# Mutating a nanobody against ribonuclease P protein component 2

The target, ribonuclease P protein component 2 from Candidatus Woesearchaeota: MRVKPILPSLKEKKRYLAYEIIADKRIDAQSAEDVITKTSLDYLGALGYGEAGIQVLKETHDNNRGLIRVGHKHVDRLKAALIFITKIKNQNVIVRSLGVSGVIKKAKEKYLEAK

The starting binder, a 118-residue nanobody: QVQLVEYGGGSVQAGGYLRLSCVASGSTSGIEAMGWYRQAPGKERELVASIIRDGATLYADSVKGRFTISRDNAKNTVYLQMNSLKPEDTAVYYCAAVDLGPYPRLYWGQGTQVTVSS

Folding the sequences together gives this model.
Amino acid sequence: MRVKPILPSLKEKKRYLAYEIIADKRIDAQSAEDVITKTSLDYLGALGYGEAGIQVLKETHDNNRGLIRVGHKHVDRLKAALIFITKIKNQNVIVRSLGVSGVIKKAKEKYLEAK
Amino acid sequence: QVQLVEYGGGSVQAGGYLRLSCVASGSTSGIEAMGWYRQAPGKERELVASIIRDGATLYADSVKGRFTISRDNAKNTVYLQMNSLKPEDTAVYYCAAVDLGPYPRLYWGQGTQVTVSS
Repeated sequence: MRVKPILPSLKEKKRYLAYEIIADKRIDAQSAEDVITKTSLDYLGALGYGEAGIQVLKETHDNNRGLIRVGHKHVDRLKAALIFITKIKNQNVIVRSLGVSGVIKKAKEKYLEAK
Repeated sequence: QVQLVEYGGGSVQAGGYLRLSCVASGSTSGIEAMGWYRQAPGKERELVASIIRDGATLYADSVKGRFTISRDNAKNTVYLQMNSLKPEDTAVYYCAAVDLGPYPRLYWGQGTQVTVSS
């Protein structure tokens, strides 16, 4: 006899983490994606990276800010990985988290759009 | 300005343990993360463990299960408990702090030697 699967409400939910790259010169979207992805892989490991569902949303990157989609259980580990990125394209940087939202439109409005 | 001073380095036999501490002083209210890096001769400096203000921790794969990072916020001190030490853990260990105040900055300690003998 097969037990019914766990209800969909117990499955992993997605979050959108807004990042800012503090640097002297602008960092392009591809460079940001490359370093964030590599750093996430290095520190979460291949299995942890896959479980986290990390996806840098390159289309949202502008003026050194952008969004990362990540599973809700993995947000804190992603934050810890980002803050210790120290170089992108041989430029010293600091990467910080601006905030997290469950809805991409709200994340864009709150963290990425000029006031 | 933030100053970082490391304590607890030294020599130990393989299988032993050491506890490092790093005390942050000065204008520390903007510190968002602290961590430990290490650099062995001829190698690049690598992150060993970190802890952010929210309590999340991160470890290099080579030290998971053997090293534990913790923080005492009241003392602005971060600790690295290093158990089951191996000769390959021999390195200079550096404390680092990320300040996200009005002028974001990365601070480094001067480093403390850890030597693990066979």

The site centers on the target's helical residues Y43, A80, A81, I83 and F84, which meet the nanobody's framework and CDR loops. CDR3 also reaches target I22 and R96, on strands, and T86, in a loop.

Every structure and binding outcome here comes from computation, not experiment. Numbering is sequential along each chain, with no antibody scheme. Mutations are always in the binder, and each mutant is compared with the parent, the best design so far.

## R105L

In CDR3, R105 only grazes target I94. For the R105L mutant, predicted affinity declines. No reliable pose emerges, and so faint a contact doesn't explain why.

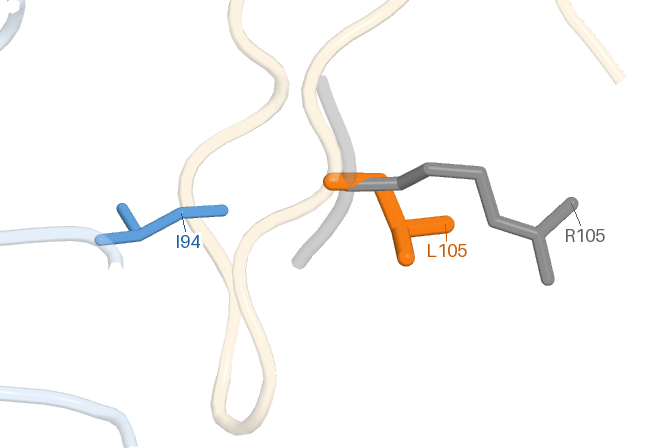
R105L on the parent's pose near target I94, with the old side chain gray, the new one orange and target residues blue. These views use one predicted model apiece and draw its polar contacts as dashes; only those that persist from model to model count as bonds in the text.

## L106R

Next door, L106 rests against target T86. With L106R, predicted affinity rises, making this the parent. Arginine keeps that contact and hydrogen-bonds to the target backbone at I83, I85 and V93, which probably helps here. Binder K64 also loses an unfavorable approach to the similarly positive target R77.

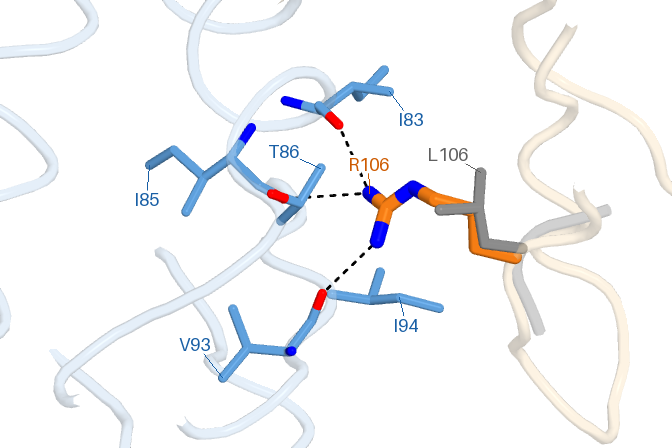
L106R among target I83, I85, T86, V93 and I94.

## A33G

CDR1's A33 now just brushes target I83. Against the parent, A33G wins on predicted affinity and is carried forward. Glycine lies lightly against target I83 and F84, while I83 trades its contact with binder V98 for one with I52. Removing the methyl group may let the surfaces settle closer.

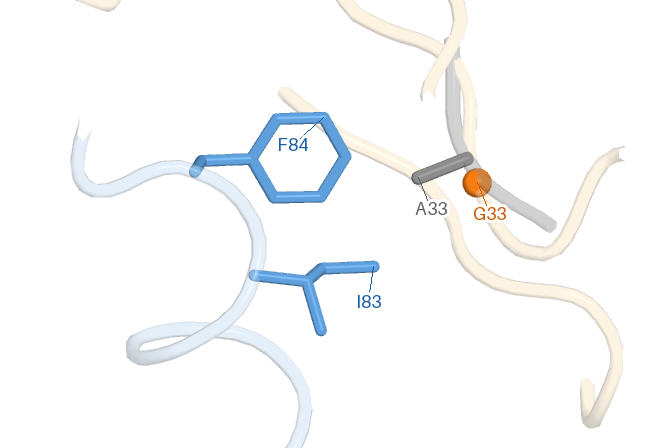
A33G beside target I83 and F84.

## I52L+L58A

In CDR2, I52 contacts target A80, I83 and F84, while L58 covers Y43, A80 and A81. With both mutations, the parent is predicted to be outperformed, so the pair stays.

L52 meets target K79, A80 and I83, and A58 retains A80 and A81. Binder D54 gains a salt bridge to target K79, S50 a hydrogen bond to the A80 backbone, and A56 a contact with D76. CDR2 seems better seated on the helix, though this comparison cannot divide the credit.

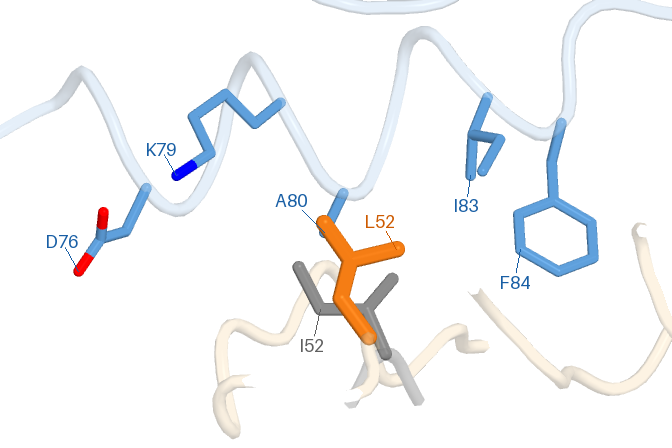
I52L with target D76, K79, A80, I83 and F84.

## A58D

A58 sits against target A80 and A81. The A58D mutant is a weaker predicted binder. Aspartate gains a salt bridge to target R77 and touches Y43, but the hydrogen bonds from binder L47 to target Y43 and from binder S50 to target A80 disappear. Despite other new contacts, a charge may fit poorly beside two alanines.

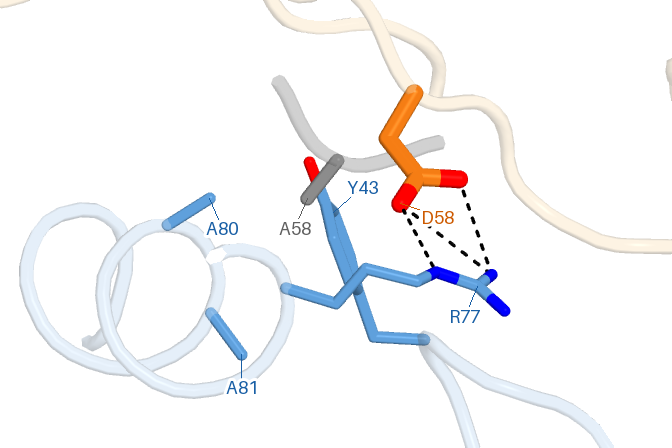
A58D with target Y43, R77, A80 and A81.

## T57D+R106N

CDR2's T57 skims target D76, R77 and A80, while R106 holds its backbone hydrogen bonds and touches T86. Predicted affinity following T57D+R106N turns out higher, and both mutations join the parent.

D57 hardly meets target R77 and A80, and N106 only grazes T86, V93 and I94. Binder A96 gains target F84, while binder Y37 loses T86. Aspartate might complement the positive R77, but the contacts don't explain the gain or assign it to either mutation.

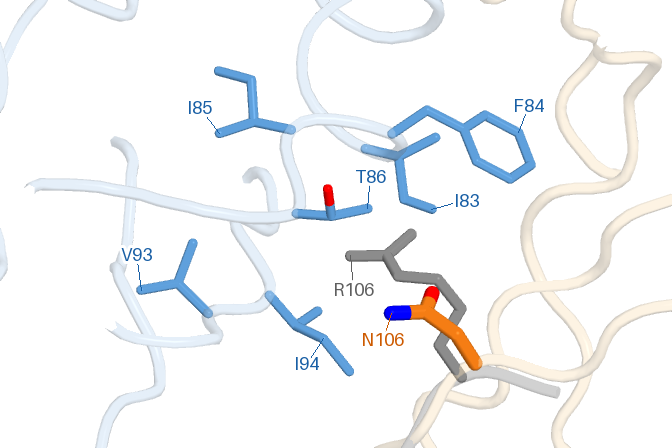
R106N near target I83, F84, T86, V93 and I94.

## G33L

G33 makes glancing contact with target I83 and F84. For G33L, predicted affinity declines sharply, with no dependable pose. Leucine probably needs more room than this spot offers.

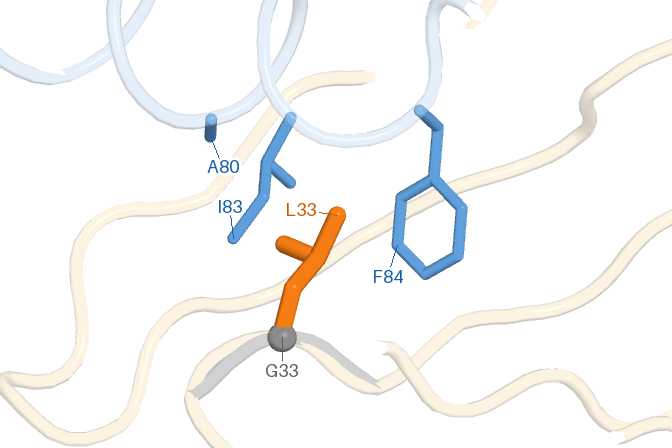
G33L on the parent's pose, near target A80, I83 and F84.

## S50R+N106Q

CDR2's S50 hydrogen-bonds to the target's A80 backbone and touches F84, while N106 skims T86, V93 and I94. With S50R+N106Q, predicted affinity falls steeply, and the pose is uncertain. Arginine may crowd the helix, although glutamine could contribute to the loss.

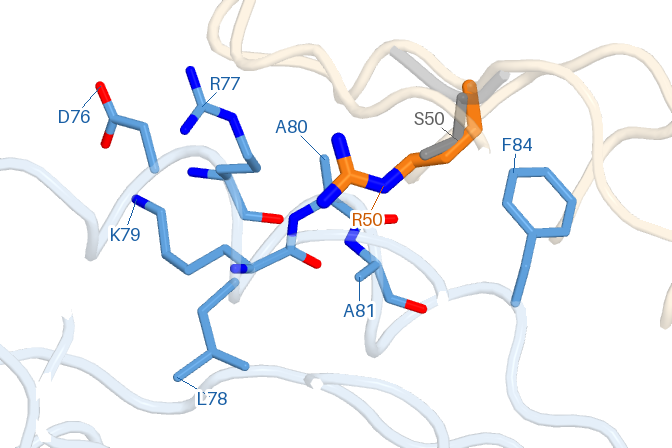
S50R on the parent's pose, facing target R77, A80, A81 and F84.

## A97V

In CDR3, A97 has only a faint contact with target F84. Against the parent, A97V roughly ties on predicted affinity and is not kept. Valine's contact is just as faint, so the extra carbons apparently add little.

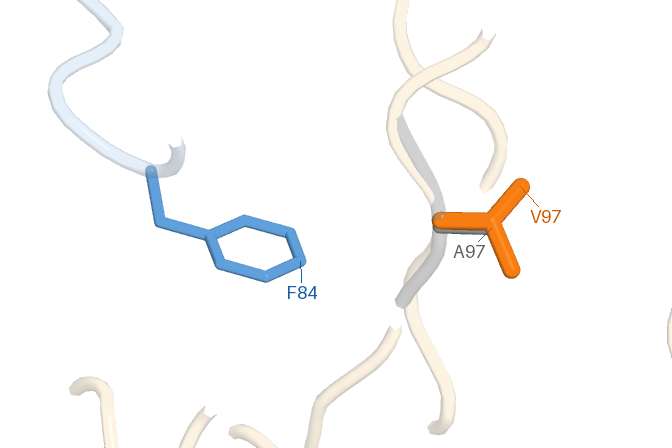
A97V near target F84.

## G33Q+L52G

G33 brushes target I83 and F84, and L52 lies against K79, A80 and I83. Faced with G33Q+L52G, the parent remains the far better predicted binder. The mutant has no trustworthy pose. Crowding at 33, lost packing at 52, or both could be responsible.

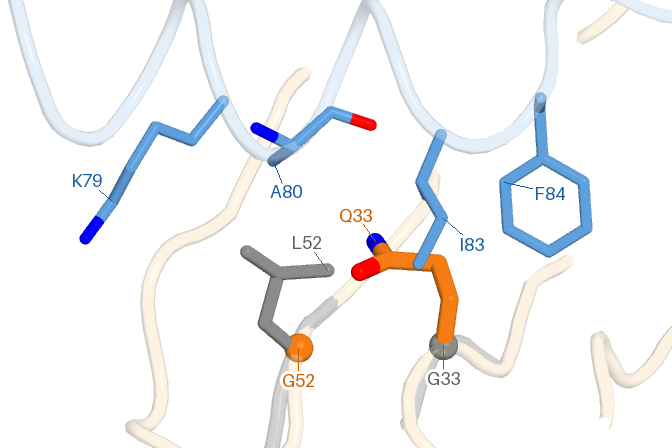
G33Q+L52G on the parent's pose, with target K79, A80, I83 and F84.

## S50R+Y59L

S50 engages target A80 and F84, while CDR2's Y59 lightly touches D42 and Y43. The S50R+Y59L mutant is a much weaker predicted binder, again without a reliable pose. S50R is common to two large losses, which casts suspicion on its bulk and charge, though it is never tested alone.

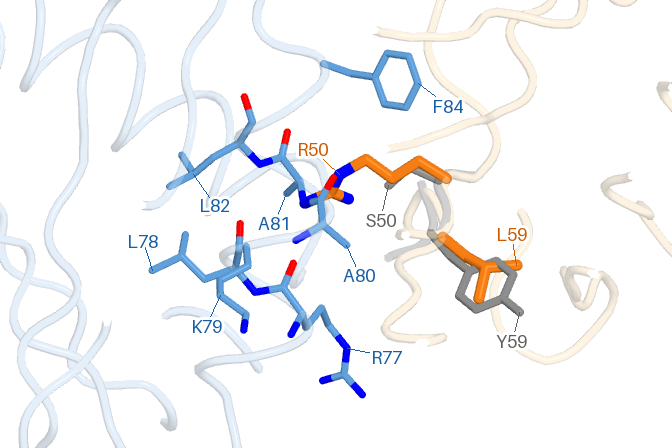
S50R+Y59L on the parent's pose, near target R77, A80, A81 and F84.

## L52N+A58L

L52 and A58 together cover target K79, A80, A81 and I83. Predicted affinity following L52N+A58L turns out far lower.

The pose shifts: N52 hydrogen-bonds to the target backbone at L41 and A46, and L58 grazes Y43 and L44. Binder S50, D54 and A56 lose their holds on the helix. Added polarity at 52 or bulk at 58 may dislodge CDR2.

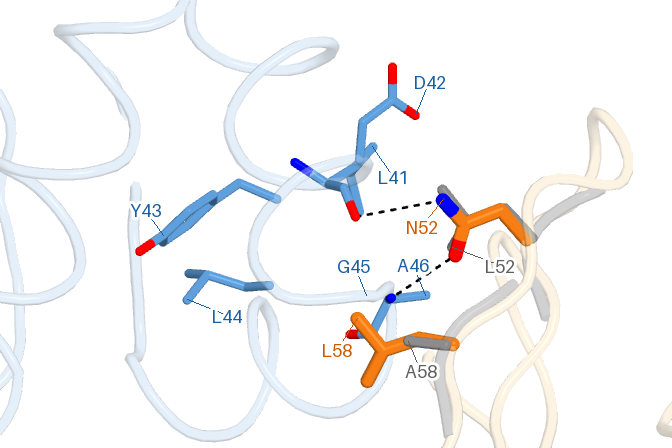
L52N+A58L near target L41, Y43, L44 and A46, with the parent laid onto the mutant's pose.

## L52H

L52 spans target K79, A80 and I83. For L52H, predicted affinity declines heavily. Histidine keeps only I83, while binder L47 and A60 lose contacts with target Y43, and E32 with I83. A flat, polar ring seems a poor substitute on this largely nonpolar patch.

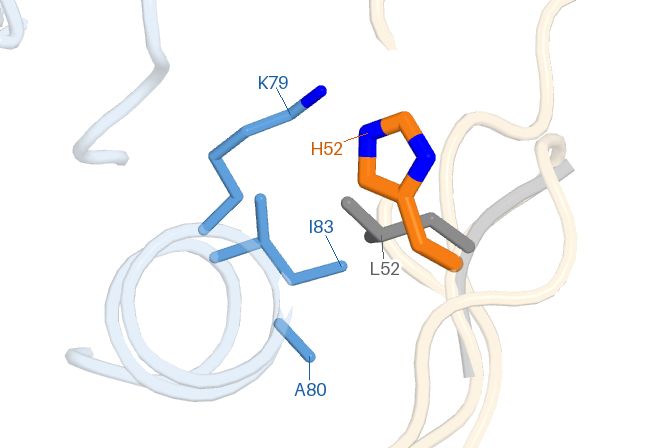
L52H with target K79, A80 and I83.

## L52I

This mutation restores the starting residue where leucine meets target K79, A80 and I83. With L52I, predicted affinity falls a long way.

Isoleucine touches the same three residues, but the salt bridge from binder D54 to target K79 vanishes, as do contacts from binder A96 to F84 and V98 to I94. Branching closer to the backbone may alter how the binder sits. Leucine itself evidently matters in this parent.

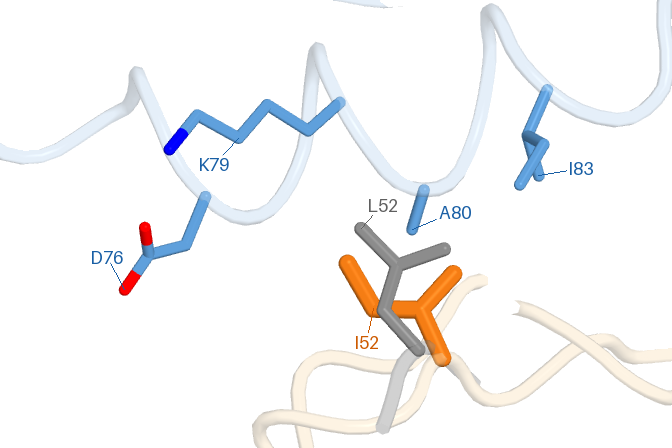
L52I with target D76, K79, A80 and I83.

## Y59F

Y59 skims target D42 and Y43. Against the parent, Y59F about ties on predicted affinity, so tyrosine stays. The same light contacts persist, suggesting the hydroxyl contributes little.

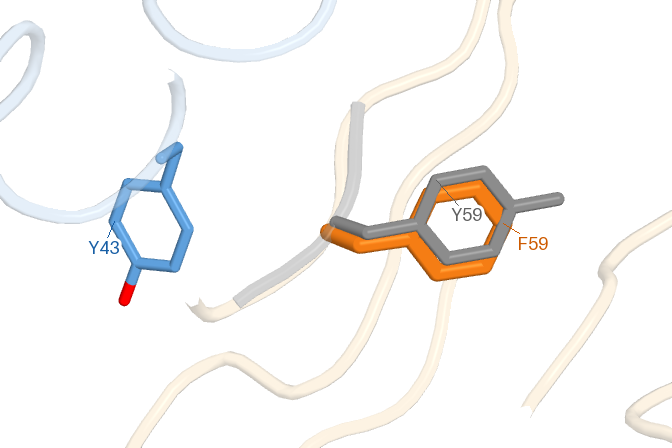
Y59F near target Y43.

## L52Y

Here tyrosine replaces the leucine resting on target K79, A80 and I83. Compared with L52Y, the parent is predicted to bind far better. Tyrosine retains all three contacts, though binder E32 loses target I83. The ring may be the wrong shape, but the contacts hardly explain so large a drop.

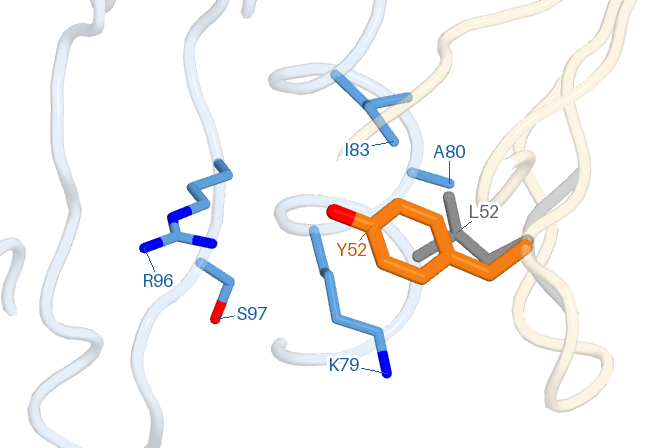
L52Y with target K79, A80, I83, R96 and S97.

## D57A+N106L

D57 lightly touches target R77 and A80, and N106 does the same with T86, V93 and I94. The D57A+N106L mutant is a comparable predicted binder, and the parent stands. A57 stays peripheral, while L106 settles against target F84 and T86. Neither polar side chain appears essential, although the mutations could offset each other.

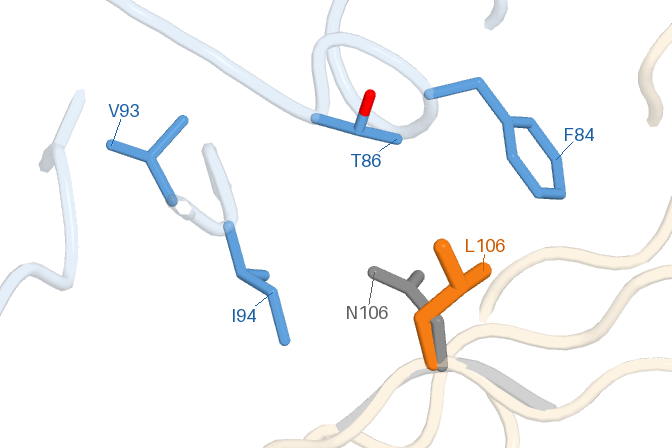
N106L with target F84, T86, V93 and I94.

## L100P

CDR3's L100 leans on target R96. Predicted affinity following L100P turns out much lower. Proline only brushes target I22, I94 and R96, and binder E32 loses I83. It probably lacks the reach to pack along arginine's hydrocarbon stem, and may distort the loop.

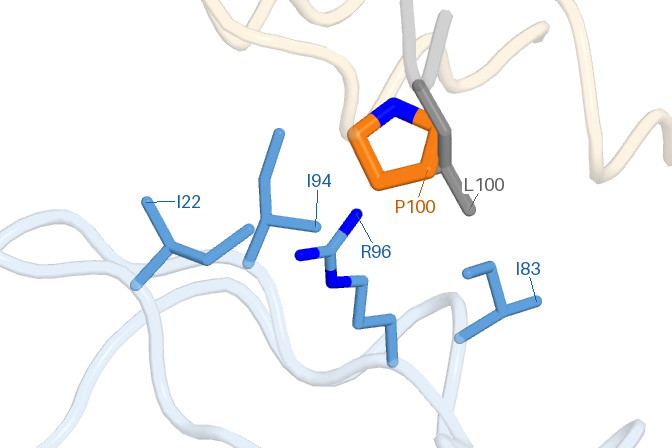
L100P with target I22, I83, I94 and R96.

## P104V

P104, also in CDR3, rests on target I22. For P104V, predicted affinity declines greatly, and no convincing pose is found. Valine is also nonpolar, so the loss may reflect proline's role in shaping the loop.

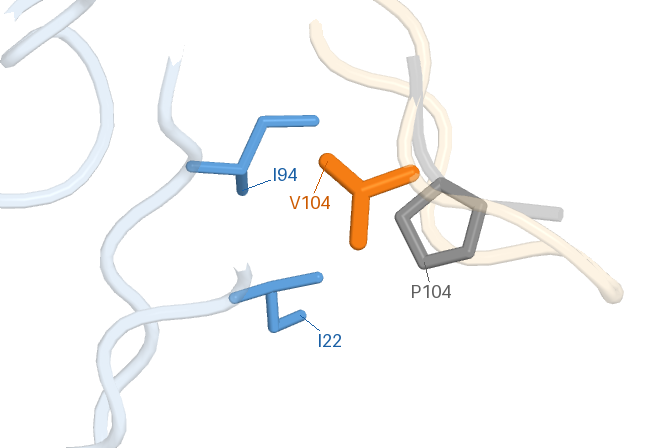
P104V on the parent's pose, near target I22 and I94.

## The resulting design

The best design overall carries A33G+I52L+T57D+L58A+L106N: QVQLVEYGGGSVQAGGYLRLSCVASGSTSGIEGMGWYRQAPGKERELVASILRDGADAYADSVKGRFTISRDNAKNTVYLQMNSLKPEDTAVYYCAAVDLGPYPRNYWGQGTQVTVSS

It is predicted to bind far better than the starting nanobody, and its modelled interface is a confident one.

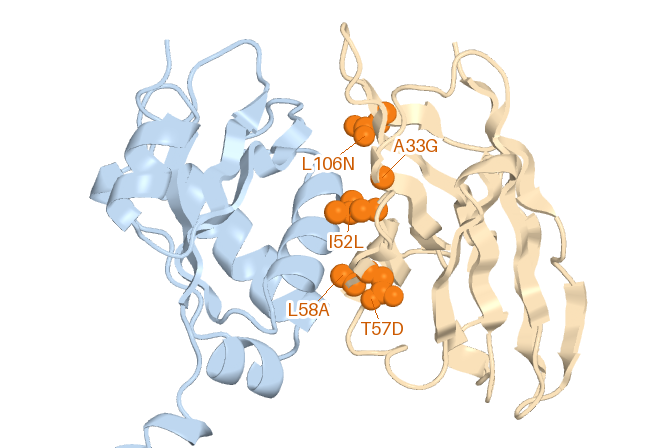
The final complex, with the target pale blue, the binder pale orange and side chains that differ from the start as orange spheres.

## What this target wants

The predictions favor a close, mostly nonpolar fit around target A80, I83 and F84. On the binder, that means glycine at 33, leucine specifically at 52, alanine at 58 and a small hydrogen-bonding serine at 50. Binder Y37, L47, A96 and V98, never mutated here, surround target F84, while D54 pairs with target K79. In CDR3, the models favor keeping L100 against target R96, P104 against target I22, and R105 despite its slight contact.

Binder positions 57, 59, 97 and 106 appear more forgiving. The predictions argue against bulk at 33 and probably 50, aspartate at 58, and every replacement tried for L52. An added salt bridge or hydrogen bond seems worthwhile only if the fit along the helix survives.